Nanobody mutations at the interface with a DUF2442 protein

The target is a bacterial DUF2442 domain-containing protein: MNPRVKAVTPRDDYKLEITFTNGEVGLFDCSDLLSFGVFKEFQDIDYFKQARVENGTVVWPHEQDICPDTLYEDSQKIASPGHAERGSASDGQKARQRR

The starting nanobody, numbered sequentially along its chain, is: QLQLVETGGGLVKPGGSLRLSCVVSGFAVSARYMAWVRQAPGKELEWVSSIKVYRGITYYEDSVKGRFTISTDNAKNTLYLQMSSLKPEDTAVYYCARHRFSFSRDLEGLDHWGQGTQVTVSS

Modelled complex:
Amino acid sequence: MNPRVKAVTPRDDYKLEITFTNGEVGLFDCSDLLSFGVFKEFQDIDYFKQARVENGTVVWPHEQDICPDTLYEDSQKIASPGHAERGSASDGQKARQRR
Amino acid sequence: QLQLVETGGGLVKPGGSLRLSCVVSGFAVSARYMAWVRQAPGKELEWVSSIKVYRGITYYEDSVKGRFTISTDNAKNTLYLQMSSLKPEDTAVYYCARHRFSFSRDLEGLDHWGQGTQVTVSS
């Protein structure tokens, strides 16, 4: 099972910066969603920026959400200096791309 | 290689019941949002039901509410549609499909489809 969402920061360029439960940070591009159904509301950038974490995924006030496996699999993972599990004090507990 | 295979269609009298199955390979249904879509003879594709498996949330088209139940067996990686109180207007080919991002009644958001299974409701 892929890692779940721990934290989210929506950006002005329609990307979500996501911290996953395994410590990875990903950048998920929502630009392609702006033309689809309930996601058309994201065209209001102030609304888009109301994204929050709920139960391991990203949700919005009018009940839009994004499948958590899609968030993990389709985000571009970005390097976070010192965030890799191999460099922590608990190296023996490292888990490759948990969940 | 993703594969969705529907079974369980057939001929049934009005008021009868059927359970459709969709066996999935290539991804876990428990981690995705899944849908049933149907196409009656001579008509356009119509969204029927969806489930956000991870969230435990189900959605139904108005004409099937109370008669159809969408569910999964995650151990078997299988999606179900239990249909009861069937009517002649339920006659259609039923497709299992996967939502690319999230639930939408808009069929453009479905990225993988099964081959379909025929359901015929006739006296």

All structures and binding outcomes here are computational estimates, and none has been measured.

What happens on changing Arg100 to Thr in the binder's CDR3 loop, where the backbone hydrogen-bonds to the target's Thr70? The mutant scores below the starting design, which remains the template for further mutations. It cannot be placed reliably on the target, but a short, branched side chain may alter the shape of the loop.

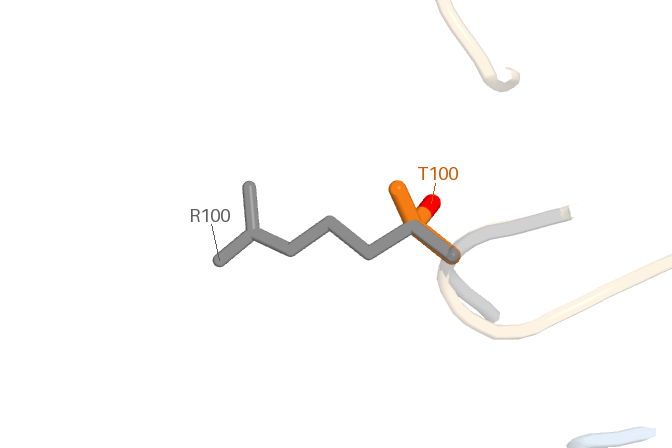
Arg100 to Thr is overlaid on the earlier pose, with the old side chain gray and the new one orange; target residues, otherwise blue, are too distant to appear. The close-ups each come from a single predicted structure, whose polar contacts are dashed; only those that persist from model to model count as bonds in the text.

Phe101 in CDR3 rests against the target's Phe28, Leu33 and Thr70 and shares a backbone hydrogen bond with Cys67, so how does Phe101 to Asn fare? The predicted effect is negative. No dependable binding arrangement emerges, possibly because a small polar amide covers this largely hydrophobic patch poorly.

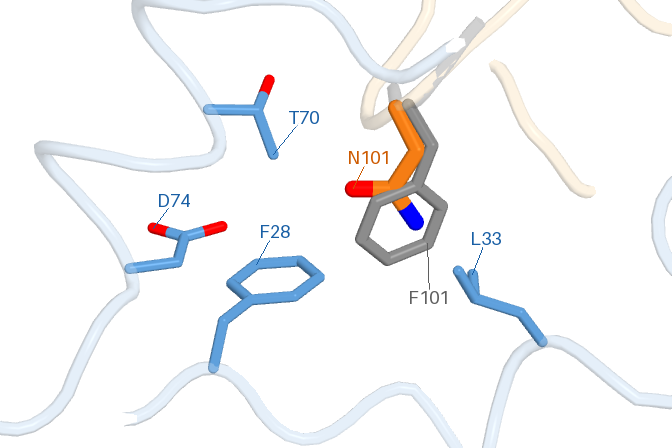
Phe101 to Asn is shown with target Phe28, Leu33, Thr70 and Asp74.

What about Ser102 to Tyr, replacing a CDR3 serine that touches the target's Phe39 and hydrogen-bonds to both the backbone and side chain of Asp65? The modelled interaction gets weaker. The binder's placement becomes uncertain, and the ring may simply be too large for the space.

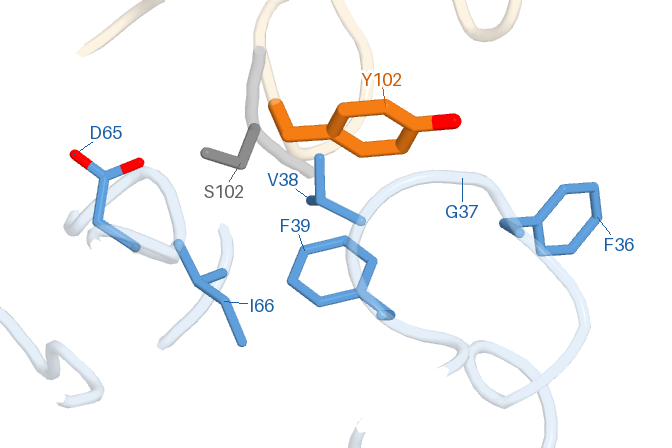
Ser102 to Tyr appears with target residues including Phe36, Phe39 and Asp65.

In CDR1, Tyr33 lies along the target's Asp65, Ile66, Cys67 and Pro68 and hydrogen-bonds to Asp65. What does Tyr33 to Trp do? It is predicted to be deleterious. There is no trustworthy complex to inspect, though the larger ring plausibly crowds this stretch of the target.

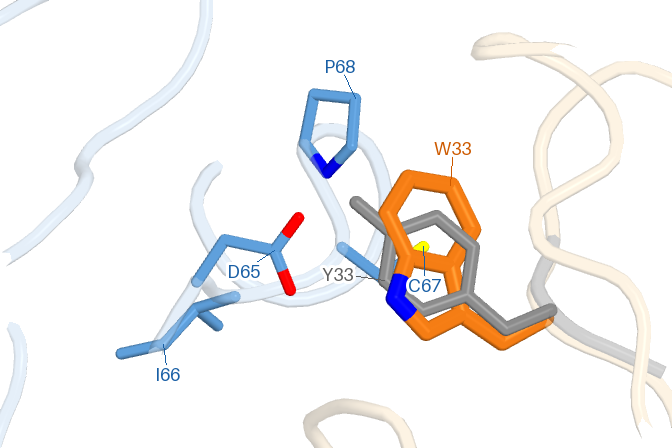
Tyr33 to Trp is drawn beside target Asp65, Ile66, Cys67 and Pro68.

How does the binder respond to Arg32 to Tyr, when this CDR1 arginine hydrogen-bonds to the target's Thr70 and forms a salt bridge with Glu73? The mutant scores below the template. Its contacts are uncertain, but losing the positive charge opposite the glutamate is a likely cost.

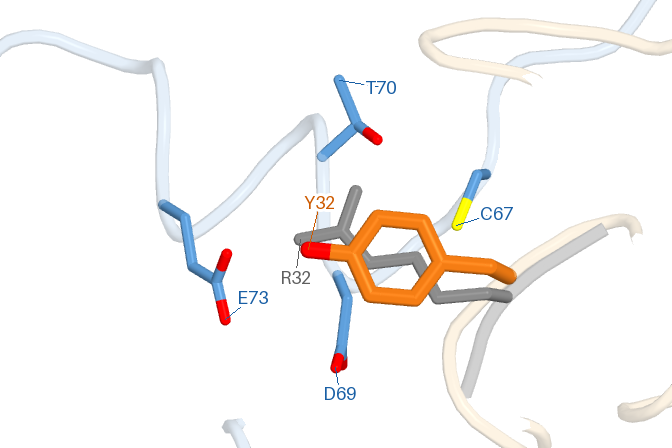
Arg32 to Tyr is overlaid on the earlier pose near target Cys67, Asp69, Thr70 and Glu73.

Ser104 in CDR3 only grazes the target's Gly37, so what comes of Ser104 to Thr? The mutation is predicted to be neutral and is not kept. Threonine makes no consistent contact with the target, suggesting that its extra methyl group has little to act on.

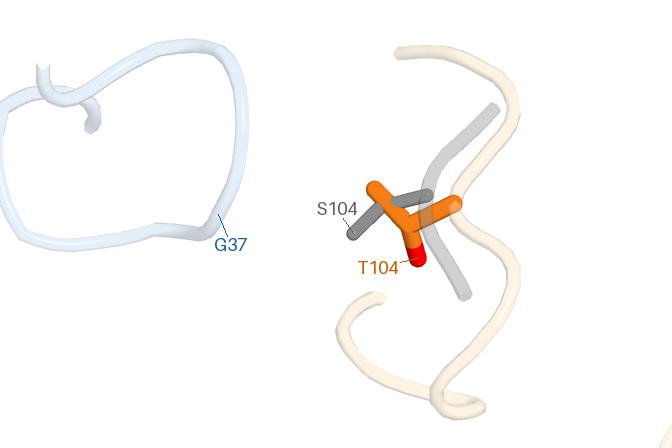
Ser104 to Thr is shown with target Gly37.

What if Phe101 to Tyr adds a hydroxyl to the ring facing the target's Phe28, Leu33 and Thr70? The modelled interaction gets stronger, and this mutant becomes the template. Tyrosine keeps the same packing partners and the backbone bond to the target's Cys67, so the contacts do not explain the gain. The hydroxyl may suit the patch's polar edge.

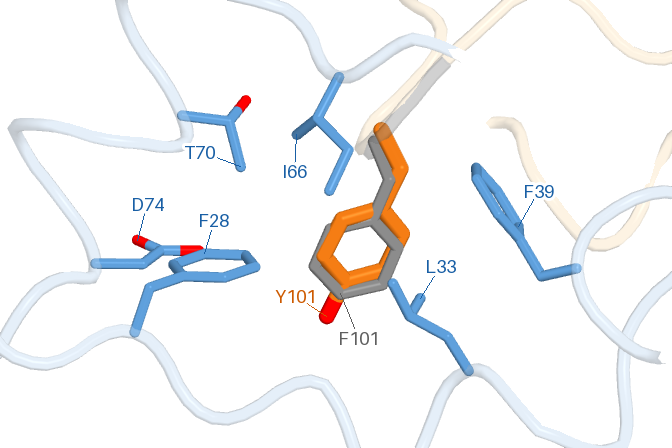
Phe101 to Tyr appears among target residues including Phe28, Leu33, Thr70 and Asp74.

What follows from Tyr33 to Ala, which removes a hydrogen bond to the target's Asp65 and a ring now lying against Asp65, Cys67 and Pro68? The mutant scores far above the template and replaces it, carrying Tyr101 along. Ala33 merely brushes the target's Cys67. Meanwhile, the binder's Tyr54 leaves target Arg4 and Asn55 to settle against Thr57 and Asp65, hydrogen-bonding to the latter. The bulky ring at position 33 may have been obstructing a better fit, despite its own contacts.

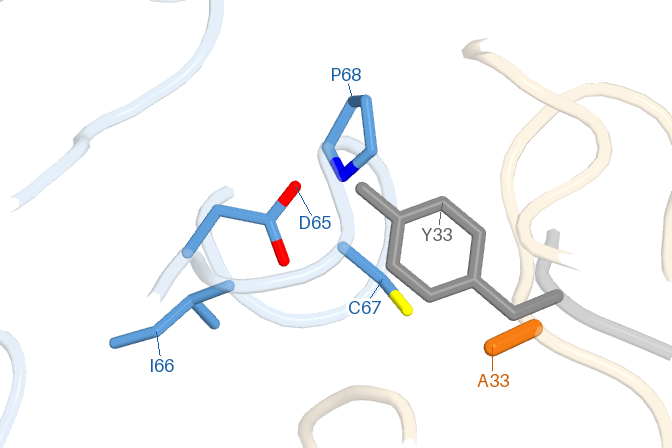
Tyr33 to Ala is drawn with target Asp65, Ile66, Cys67 and Pro68.

With the binder's Tyr101 now touching target Phe28, Leu33, Phe36 and Thr70, how does Tyr101 to His compare? The predicted effect is negative. Histidine retains Leu33, Thr70 and the backbone bond to Cys67 but loses both phenylalanines, probably because its ring is smaller and more polar.

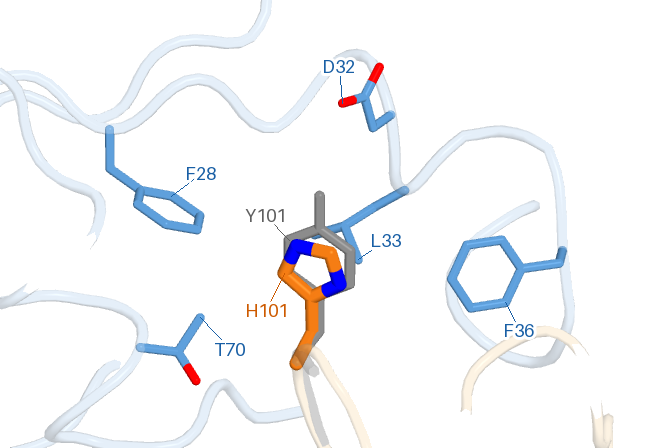
Tyr101 to His is shown with target Phe28, Asp32, Leu33, Phe36 and Thr70.

In CDR2, Lys52 leans on the target's Asp65 and forms a salt bridge with it. What does Lys52 to His bring? The modelled interaction gets much weaker. Histidine scarcely reaches Asp65, while the binder's Tyr101 picks up target Phe39 and the binder's Ser104 loses target Phe36. A shorter, mostly uncharged side chain seems unable to stand in for the salt bridge.

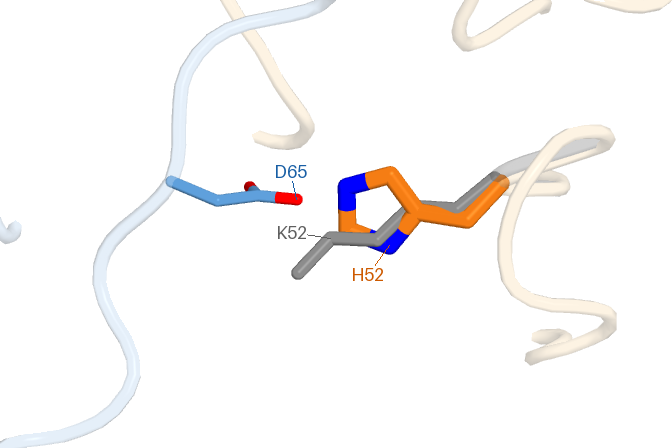
Lys52 to His appears beside target Asp65, with the old binder overlaid on the new pose.

Ala31 in CDR1 sits against the target's Asp69, so what is the effect of Ala31 to Asn? The mutant scores below the template. Asparagine keeps that contact and adds hydrogen bonds to target Arg4 and Asp69, but the binder's Tyr54 loses target Thr57. The new bonds may not repay the cost of accommodating a larger residue.

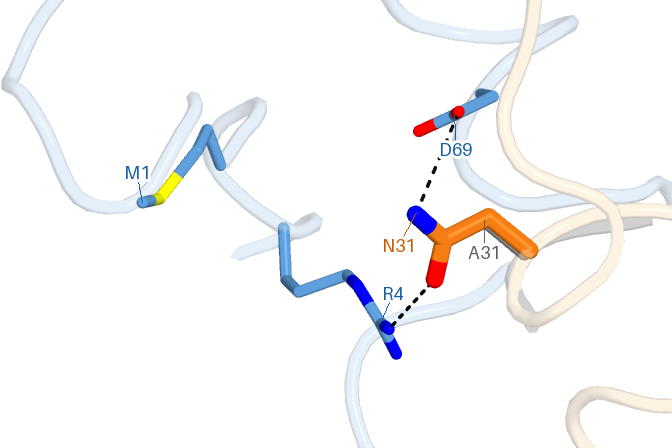
Ala31 to Asn is drawn with target Met1, Arg4 and Asp69.

What about Tyr54 to Lys, at a CDR2 ring that covers the target's Thr57, Asp65, Cys67 and Pro68 and hydrogen-bonds to Asp65? This is predicted to be strongly deleterious. No reliable complex results. Although lysine could in principle pair with the aspartate, its flexible chain probably cannot replace the ring's broad surface.

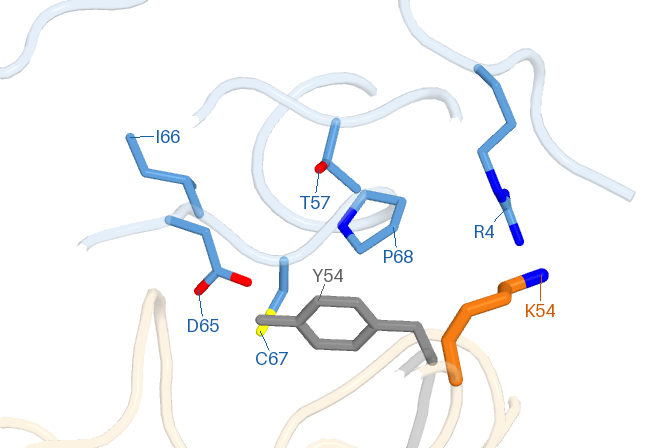
Tyr54 to Lys is overlaid on the earlier pose near target residues including Thr57, Asp65, Cys67 and Pro68.

How does Tyr101 to Arg fare, where the tyrosine meets the target's Phe28, Leu33, Phe36 and Thr70? It scores far below the template. Only the packing with Leu33 and the backbone bond to Cys67 survive, suggesting that a charged side chain is a poor match for this hydrophobic surface.

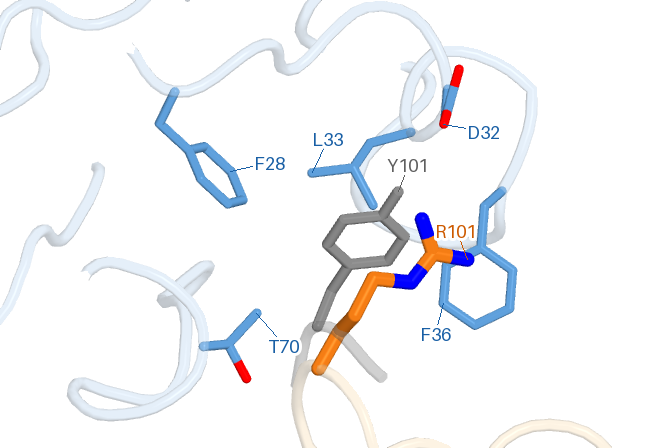
Tyr101 to Arg is shown with target Phe28, Asp32, Leu33, Phe36 and Thr70.

In the current template, Arg100 has a salt bridge to the target's Asp74 as well as its backbone bond to Thr70. What does Arg100 to Lys change? The predicted effect is neutral, and arginine stays. Lysine keeps the backbone bond without the salt bridge, and the binder's Tyr101 loses target Phe36. That bridge therefore looks dispensable, and the contrast with threonine suggests that a long or positive side chain is what counts.

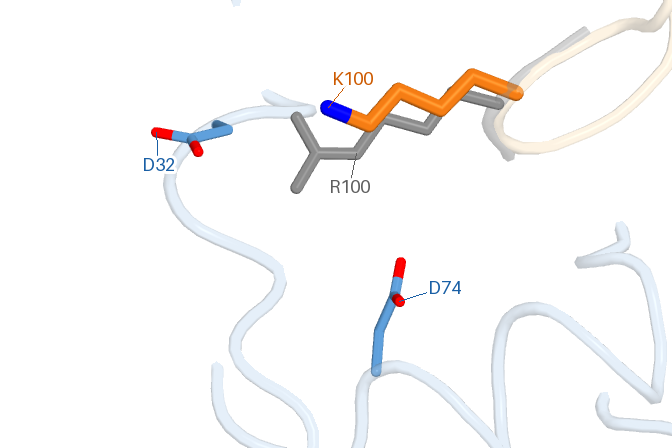
Arg100 to Lys appears with target Asp32 and Asp74.

What happens when Ala31 to Lys puts a positive charge where alanine touches the target's Asp69? The modelled interaction gets much weaker. Lysine lies against target Met1 and Asp69 without forming a salt bridge, and the binder's Tyr54 again loses target Thr57. As with asparagine, added bulk may disturb the fit nearby.

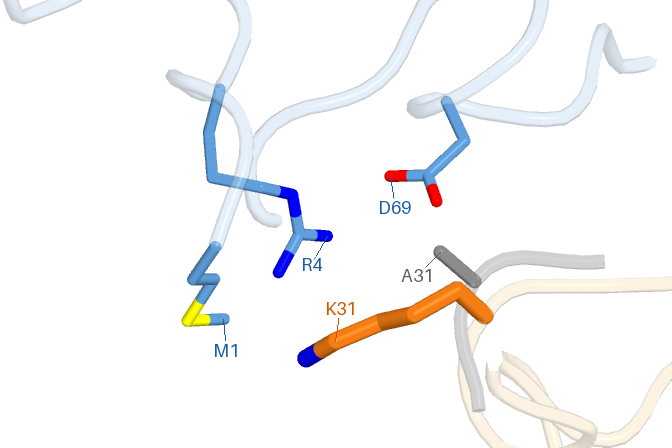
Ala31 to Lys is drawn beside target Met1, Arg4 and Asp69.

And Ser102 to Lys, where serine hydrogen-bonds to the backbone and side chain of the target's Asp65? The predicted effect is strongly negative. Like the tyrosine mutant at this position, it has no well-defined placement, which points to limited room even for a complementary charge.

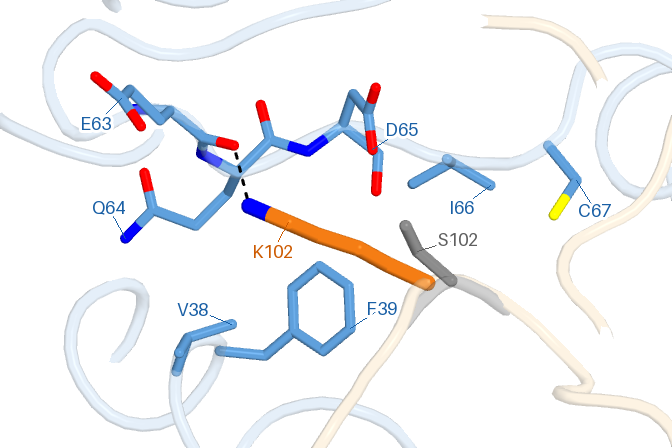
Ser102 to Lys is shown among target residues including Phe39, Glu63, Asp65 and Cys67.

What does Ser102 to Gly do, removing the side chain that bonds to the target's Asp65? It is predicted to be beneficial and joins the template. Glycine only skims target Phe39, Asp65 and Cys67. Elsewhere in the binder, Lys52 gains a hydrogen bond to the backbone of target Glu63, and Ser104 moves from target Phe36 to Val38, touching it and bonding to its backbone. The binder's Tyr101 loses target Thr70, and its Asp106 loses a bond to the backbone of target Gly37. Glycine's small size and flexibility may let the loop settle more comfortably.

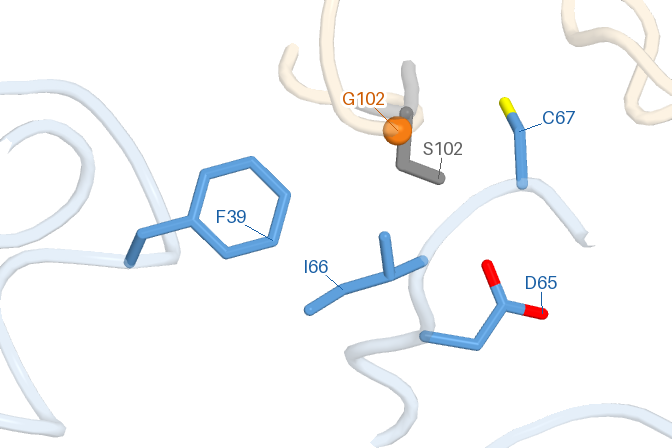
Ser102 to Gly appears with target Phe39, Asp65, Ile66 and Cys67.

The best design in the series combines Tyr33 to Ala, Phe101 to Tyr and Ser102 to Gly. It scores far above the starting nanobody, and its interface is predicted with confidence.

Its sequence is: QLQLVETGGGLVKPGGSLRLSCVVSGFAVSARAMAWVRQAPGKELEWVSSIKVYRGITYYEDSVKGRFTISTDNAKNTLYLQMSSLKPEDTAVYYCARHRYGFSRDLEGLDHWGQGTQVTVSS

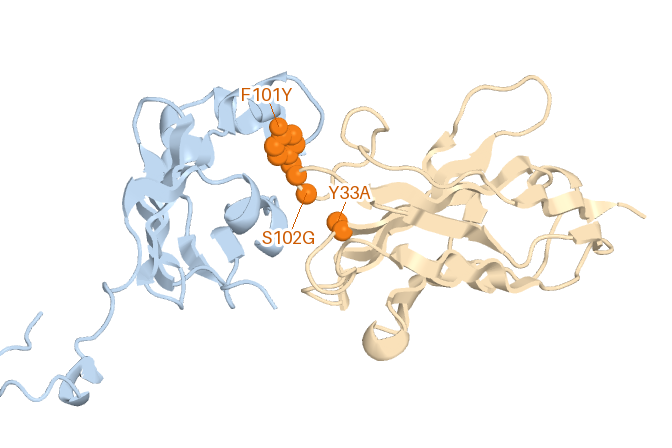
The final complex shows the target in pale blue and the binder in pale orange, with side chains that differ from the start as orange spheres.

Against this target, the predictions favor a binder with two aromatic anchors: Tyr101 on the target's Phe28, Leu33 and Phe36, with a backbone bond to Cys67, and Tyr54 across the target's Thr57, Asp65, Cys67 and Pro68. They also favor positive side chains that reach acidic partners, with Lys52 meeting target Asp65 and Arg32 meeting target Glu73. The binder's Arg55 pairs with target Glu54 and Asp65, although no mutant tests it. Arginine and lysine serve about equally at binder position 100, as do serine and threonine at 104.

Around these contacts, the predictions favor small binder residues: alanine at 31 and 33, and glycine at 102. They disfavor adding bulk at those positions, even when it offers hydrogen bonds or an opposite charge. They also disfavor giving up the salt bridges at 32 and 52, or trading the aromatic anchors for charged or smaller polar side chains.